Biochemist: The target is an ABC transporter permease: MYKIDPAKTELAEEFKANPFGPHSAELQKVLNVMRWEPMEGKHVLVNTVPHKEWCLAQLPGKRGVPVTLHEDVKFTDLGEAEWHIFKIRWKKHTGVELEG

The starting nanobody, numbered sequentially along its chain, is: QLQLQESGPGLVKPSETLSLTCTVSGGFDNSSLYAWGWIRQPPGKGLEWIGHIFSSGRAYYNPSLENRVTISVDTSKNQFSLKLSSVTAADTAVYYCARENIIFDLGGHDLEDYRGQGTLVTVSS

Modelled complex:
């Protein structure tokens, strides 16, 4: 299993600069690991207003249980919102917080 | 497999309430990956998003319509509905119901949206 190297912060900088891709091969490995996280408690974005607003949320991992919305954390730019998710996943996998 | 069908009156008088129902064949997905929405297209114009509702009953509306619109869901009947009050001729449009993929996870999902065939609602005396 690919392990995310916390010292390779240039991969995080690549994502921040271009969250929608195309991505380098190594950044793609990072993203694949992050996307394969278990559904229970997974931080995601809910598009609360199409094209205009995204809200931080967590998936329940169980059928019939609603998504938990973190209504105090909202974005009007999808790139900024995706960067927020990336930072959460980076810390979860490496133990290291990203700046910015 | 998943199919959406709009139903309701095609003619509504000015100042009255437009009321539509969408019936979902194949049931509701209650994993919270989707919202159930209403969209309209006035003659000769682009699509306008009206609002959507989650299976939990929580709704979000287009700010330009929010004081006239109510969307509700009845999961026991596999239906969700639109009520638009105080209609005028400007509300004449083809109305569509839709399933919306509203979950974003590092840009890595491509989910198809499903849309009904649409129903024309005319606001006229």
């Amino acid at each position: 299993m690919y392990k995310i190297d916390p010292a390779k912060t240039e991969l995080a900088e690549e994502f921040k600069a271009n969250p929608f891709g195309p991505h380098s091969a190594e950044l793609q490995k990072v993203l694949n690991v992050m996307r394969w996280e278990p559904m229970e408690g997974k931080h995601v974005l809910v598009n609360t207003v199409p094209h205009k607003e995204w809200c931080l949320a967590q998936l329940p991992g169980k059928r019939g249980v609603p998504v938990t919305l973190h209504e105090d954390v909202k974005f009007t730019d999808l790139g900024e919102a995706e960067w927020h998710i990336f930072k959460i996943r980076w810390k979860k996998h490496t133990g290291v917080e990203l700046e910015g | 497999q998943l199919q959406l069908q709009e139903s309701g009156p095609g003619l509504v008088k000015p100042s009255e309430t437009l009321s539509l129902t969408c019936t979902v064949s194949g049931g509701f997905d209650n994993s919270s990956l989707y919202a159930w929405g209403w969209i309209r297209q006035p003659p000769g114009k682009g699509l306008e998003w009206i609002g959507h509702i989650f299976s939990s009953g929580r709704a979000y509306y287009n700010p330009s319509l929010e004081n006239r619109v109510t969307i509700s869901v009845d999961t026991s009947k596999n239906q969700f509905s639109l009520k638009l009050s105080s209609v005028t001729a400007a509300d004449t449009a083809v109305y569509y119901c839709a399933r919306e993929n509203i979950i974003f996870d590092l840009g890595g999902h491509d989910l198809e949206d499903y849309r009904g065939q649409g129903t024309l609602v005319t606001v006229s005396s």

Structural biologist: Every structure and outcome here reflects a computed view of the interface, not a laboratory measurement.

Biochemist: Is the nanobody edit I102N a favourable change for binding?

Structural biologist: No, it is predicted to be unfavourable. In CDR3, I102 rests against the target's N47, and their backbones share a hydrogen bond. With asparagine, the nanobody has no reliable placement, so the cause is unclear. The starting design remains the incumbent.

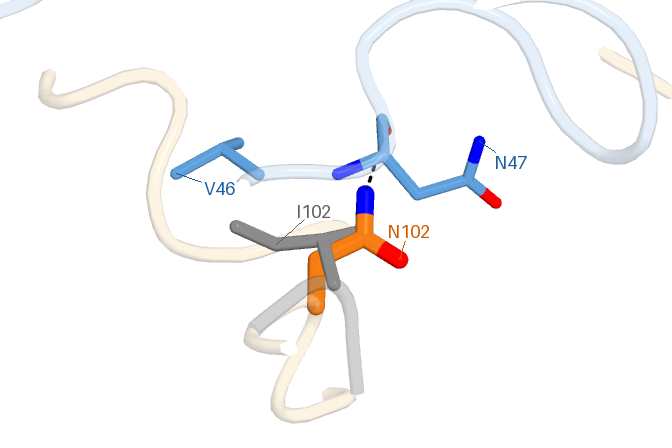
I102N beside target V46 and N47, with the old side chain gray, the new one orange and target residues blue. The close-ups each come from a single predicted structure, whose polar contacts are dashed; the text counts only contacts that most of the models share.

Biochemist: Should I103L with F104W and D105L be considered a gain-of-binding variant?

Structural biologist: No, it loses predicted binding. In the incumbent's CDR3, I103 touches target V44, F104 nestles among L45, N47, W54 and L78, and D105 forms salt bridges with K42 and R89. The variant cannot be placed with confidence. Extra bulk or lost charge pairing could be responsible, but the edits aren't separated.

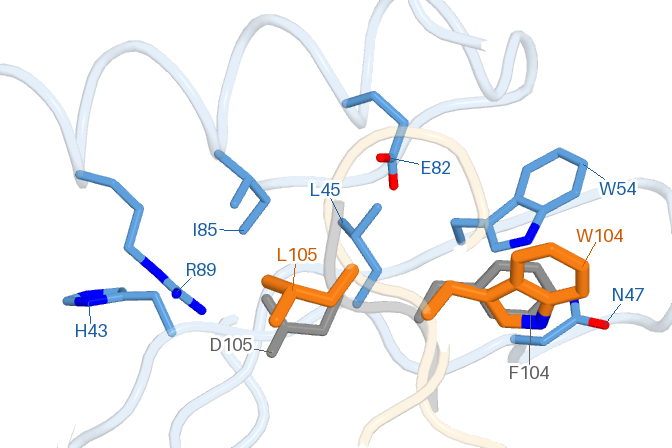
F104W and D105L with target L45, W54, E82 and R89.

Biochemist: Would R58W with L106K make the binder better?

Structural biologist: Probably not; it looks worse, and no dependable bound structure emerges. R58W removes CDR2's salt bridge to target E71. L106K puts a charge where CDR3's leucine fills a largely hydrophobic pocket of target F15, L31, M34, I85, F86 and R89. Either could be costly.

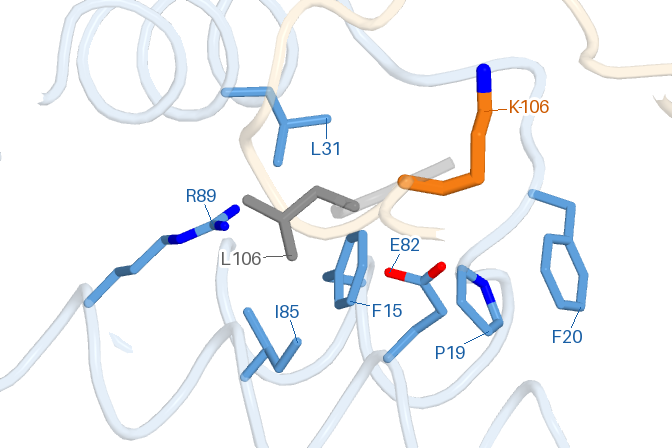
L106K among target F15, L31, I85 and R89.

Biochemist: After I102S, does binding go down?

Structural biologist: No, predicted binding stays about level, and the incumbent stands. Serine gives up the packing against target N47 but keeps the backbone hydrogen bond, suggesting that a large hydrophobic side chain is dispensable here.

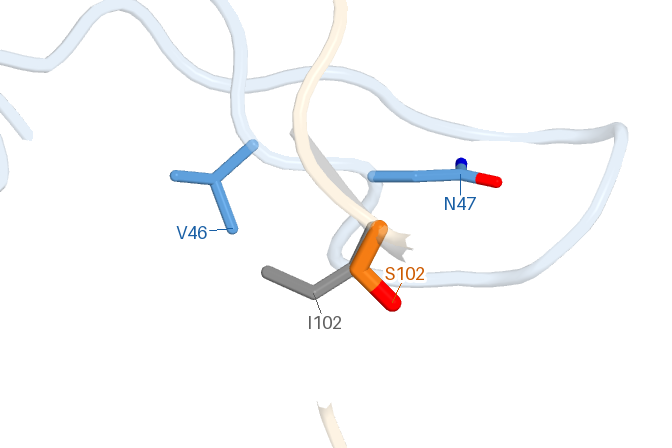
I102S beside target V46 and N47.

Biochemist: Is S32G with I102V a favourable change?

Structural biologist: Yes, it is computed to be favourable, and this variant becomes the incumbent. V102 keeps the backbone bond to target N47 and now leans on V46, a suitable hydrophobic partner. In CDR1, position 32 only grazes the target before and after. The valine offers the more visible explanation, but either edit may contribute.

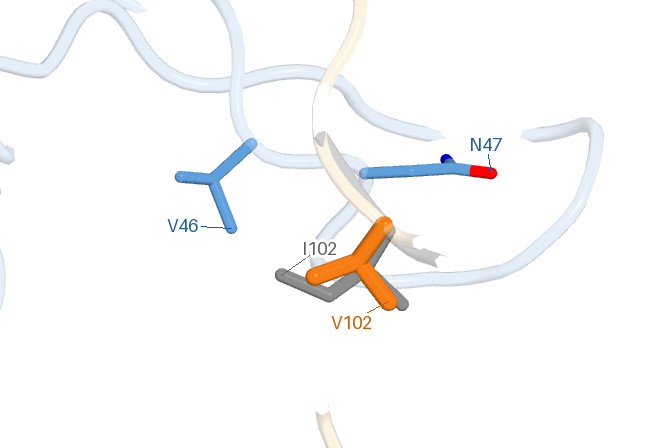
I102V beside target V46 and N47.

Biochemist: Does R58N count as a gain-of-binding variant?

Structural biologist: No, it loses modelled binding. The binder's R58 pairs with target E71, whereas the shorter, neutral asparagine merely brushes L69. Reach and positive charge probably both matter.

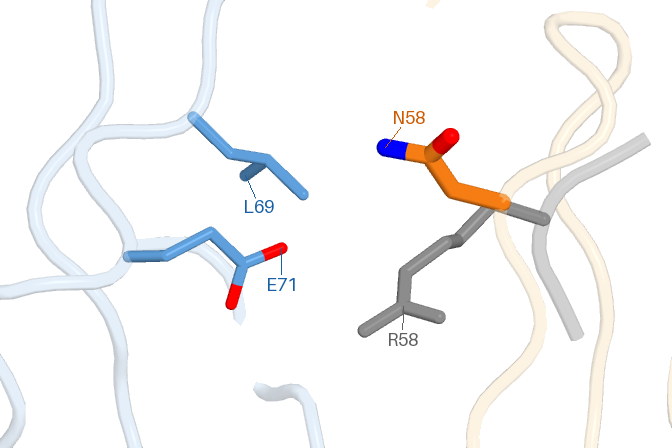
R58N near target L69 and E71.

Biochemist: Would S31I with Y60N improve the binder?

Structural biologist: Probably not; the prediction is worse. CDR1's I31 finds target M39, where serine had only glancing contacts, but CDR2's N60 loses most of tyrosine's contact with T48. Elsewhere, binder R58 gains contact with target L69, while binder H52 loses its hydrogen bond to T48 and L106 its contact with R89. The losses seem to outweigh the gains.

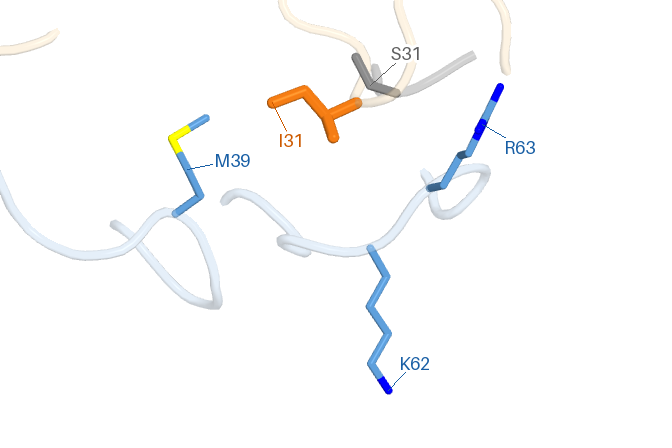
S31I near target M39, K62 and R63.

Biochemist: Does binding drop after F104L?

Structural biologist: No, it is predicted to rise, so F104L joins the incumbent. Leucine keeps the backbone bond to target L45 and the contacts with W54 and L78, while giving up packing against L45 and N47. Binder Y60 gains a hydrogen bond to target E71 and binder D105 settles against K42, although L106 loses its backbone bond to target E82. A smaller aliphatic side chain may let the whole interface seat more comfortably.

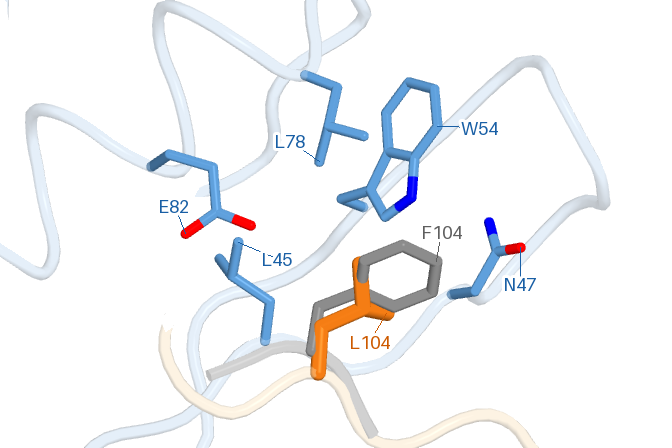
F104L among target L45, N47, W54 and L78.

Biochemist: Are S31W, G32E and L104M favourable together?

Structural biologist: Yes, the prediction favours them, and all three enter the incumbent. Where glycine hardly reached the target, E32 lies against the loop at G64 and V65 and hydrogen-bonds to G64's backbone. W31 has no lasting contact. M104 retains the bond to target L45 and the contact with L78, but leaves W54. Binder V102 adds packing against target N47, while D105 loses its packing against K42 and V44. The new loop contact is a plausible reason, though no edit is isolated.

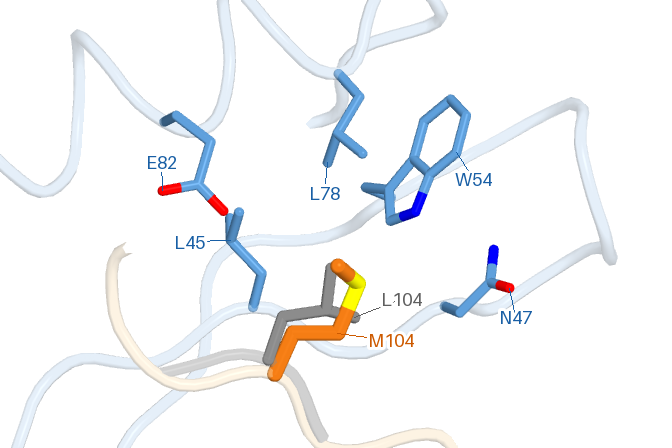
L104M among target L45, N47, W54 and L78.

Biochemist: Should N30G with Y60H and L106I be considered a gain of binding?

Structural biologist: No, it brings a large predicted loss. H60 still touches target T48 but lacks tyrosine's contact with V49 and hydrogen bond to E71. In CDR1, G30 loses only a faint contact with target R63. I106 keeps leucine's pocket partners and adds packing against R35, and binder F54 gains target V67. Losing tyrosine is a likely cause, though isoleucine's different branching could also matter.

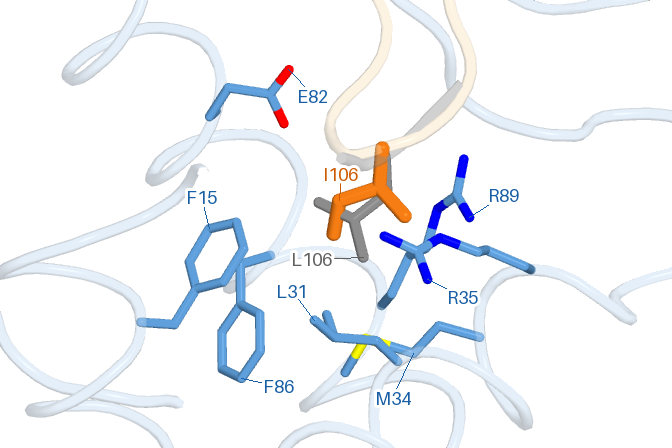
L106I among target F15, L31, M34, R35, F86 and R89.

Biochemist: Would E32L with H52Q make a better binder?

Structural biologist: Probably not; it looks far worse in the prediction. L32 lies along target G64, V65 and P66, but its side chain cannot make glutamate's hydrogen bond. In CDR2, Q52 bonds to the backbone of target N47 as well as T48, yet loses histidine's packing against T48. These modest exchanges don't readily explain so large a drop.

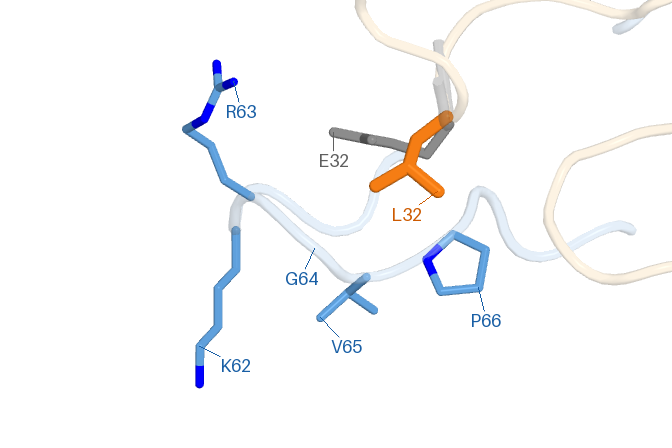
E32L beside target G64, V65 and P66.

Biochemist: After S55M with V102F, does binding go down?

Structural biologist: Yes, predicted binding falls sharply. In CDR2, M55 reaches target G64 and V65, where serine had no stable contact. F102 keeps target V46 and the backbone bond, but shifts its packing from N47 to V67. The contacts alone don't account for the loss; two larger side chains may crowd the interface.

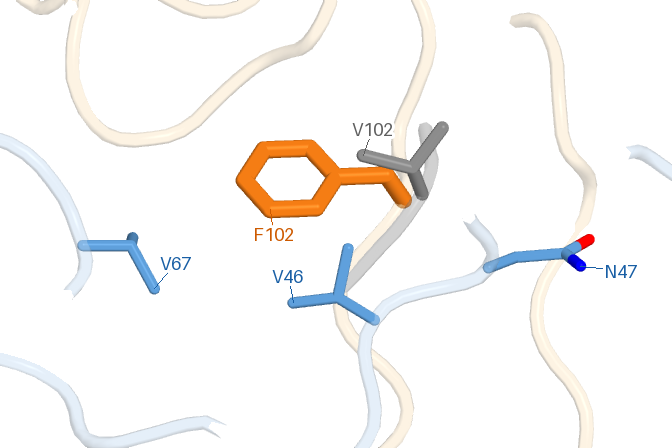
V102F with target V46, N47 and V67.

Biochemist: Is Y60L on its own favourable?

Structural biologist: No, it is predicted to be strongly unfavourable. Leucine keeps target T48 but loses V49 and the hydrogen bond to E71, and the binder's framework W49 also loses V49. This single edit suggests that hydrophobicity is not enough here, and that tyrosine's long ring and hydroxyl suit the site.

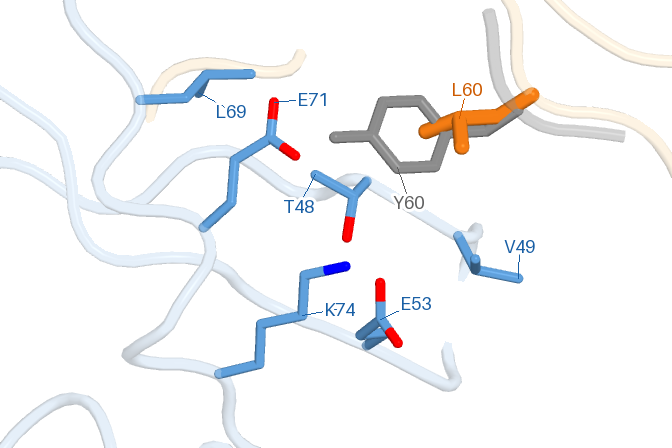
Y60L with target T48, V49 and E71.

Biochemist: Is E32G with V102P a gain-of-binding variant?

Structural biologist: No, it loses computed binding. G32 trades glutamate's hold on target G64 and V65 for a backbone bond with V67, while binder N30 picks up a bond to G64. P102 keeps valine's contacts. Losing the glutamate or constraining CDR3 with proline might each explain it.

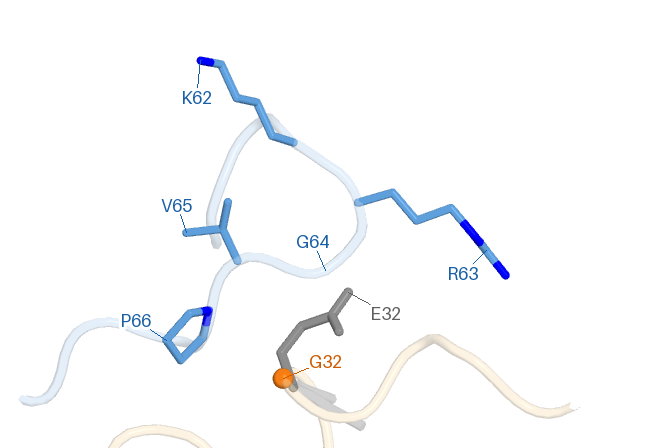
E32G beside target G64, V65 and P66.

Biochemist: Would E32V, D105Y and L106F make the binder better?

Structural biologist: Probably not; the modelled variant looks worse. V32 touches target G64, V65 and P66 without the hydrogen bond. Y105 exchanges the salt bridges to target K42 and R89 for contacts with M39 and L59. F106 meets only target L31, R35 and R89, and binder G107 loses its backbone bond to E82. The ring may fit the pocket poorly, but the lost charges could matter too.

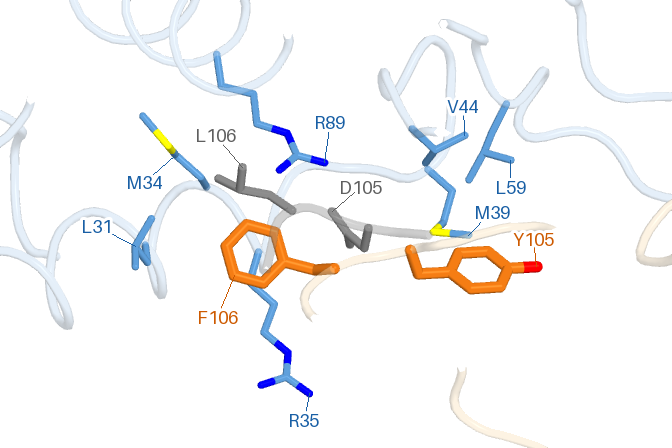
L106F and D105Y with target L31, R35, M39, L59 and R89.

Biochemist: Does binding fall after F54L?

Structural biologist: No, it is expected to stay about level, so the incumbent keeps F54. This CDR2 position swaps target V46 for L69, and binder D29 gains contact with target R63. One hydrophobic contact seems to substitute for another.

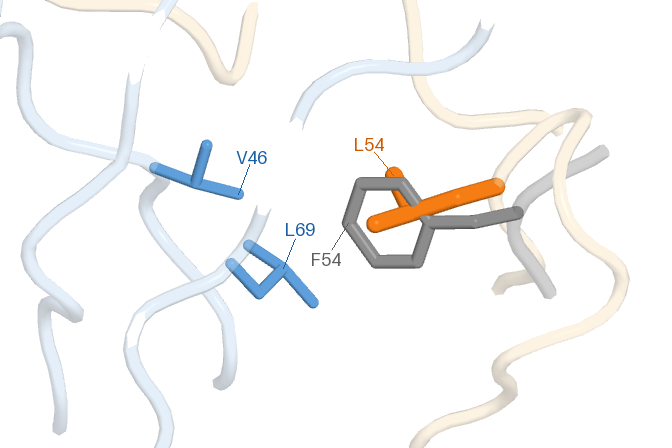
F54L near target V46 and L69.

Biochemist: Which design comes out best overall?

Structural biologist: The incumbent carrying S31W, S32E, I102V and F104M relative to the start. It is predicted to be far better than the starting design, with a confidently modelled interface.

Its sequence is: QLQLQESGPGLVKPSETLSLTCTVSGGFDNWELYAWGWIRQPPGKGLEWIGHIFSSGRAYYNPSLENRVTISVDTSKNQFSLKLSSVTAADTAVYYCARENVIMDLGGHDLEDYRGQGTLVTVSS

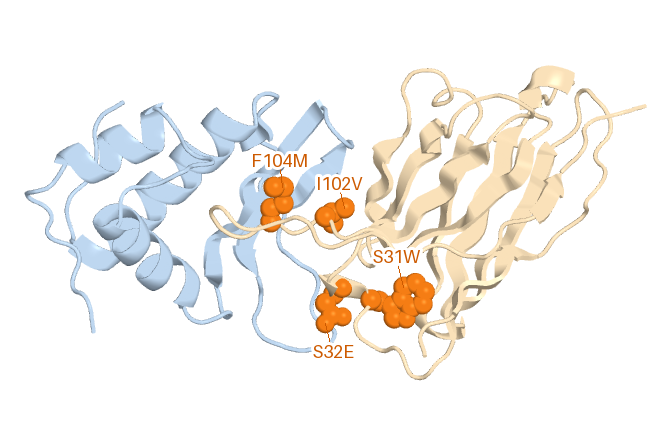
The whole final complex, with the target pale blue, the binder pale orange and side chains that differ from the start as orange spheres.

Biochemist: What does this target want from a binder?

Structural biologist: The predictions favour a CDR3 whose backbone pairs with target N47 and L45 through positions 102 and 104. Moderate side chains suit these sites: valine at 102, and leucine or methionine at 104. Alongside them, acidic D105 pairs with target K42 and R89, and L106 fills the hydrophobic pocket among the target's helices.

In CDR2, they favour positively charged R58 and the ring and hydroxyl of Y60, both engaging target E71, with H52 against target T48. Position 54 accepts phenylalanine or leucine. In CDR1, the best design uses E32 to hold the target loop at G64 and V65.

The single edits argue against asparagine at binder positions 58 and 102, and against leucine at 60. With less certainty, because the edits come in combinations, the predictions also discourage phenylalanine at 102, tryptophan at 104, removing the charge at 105, and replacing E32, H52 or L106.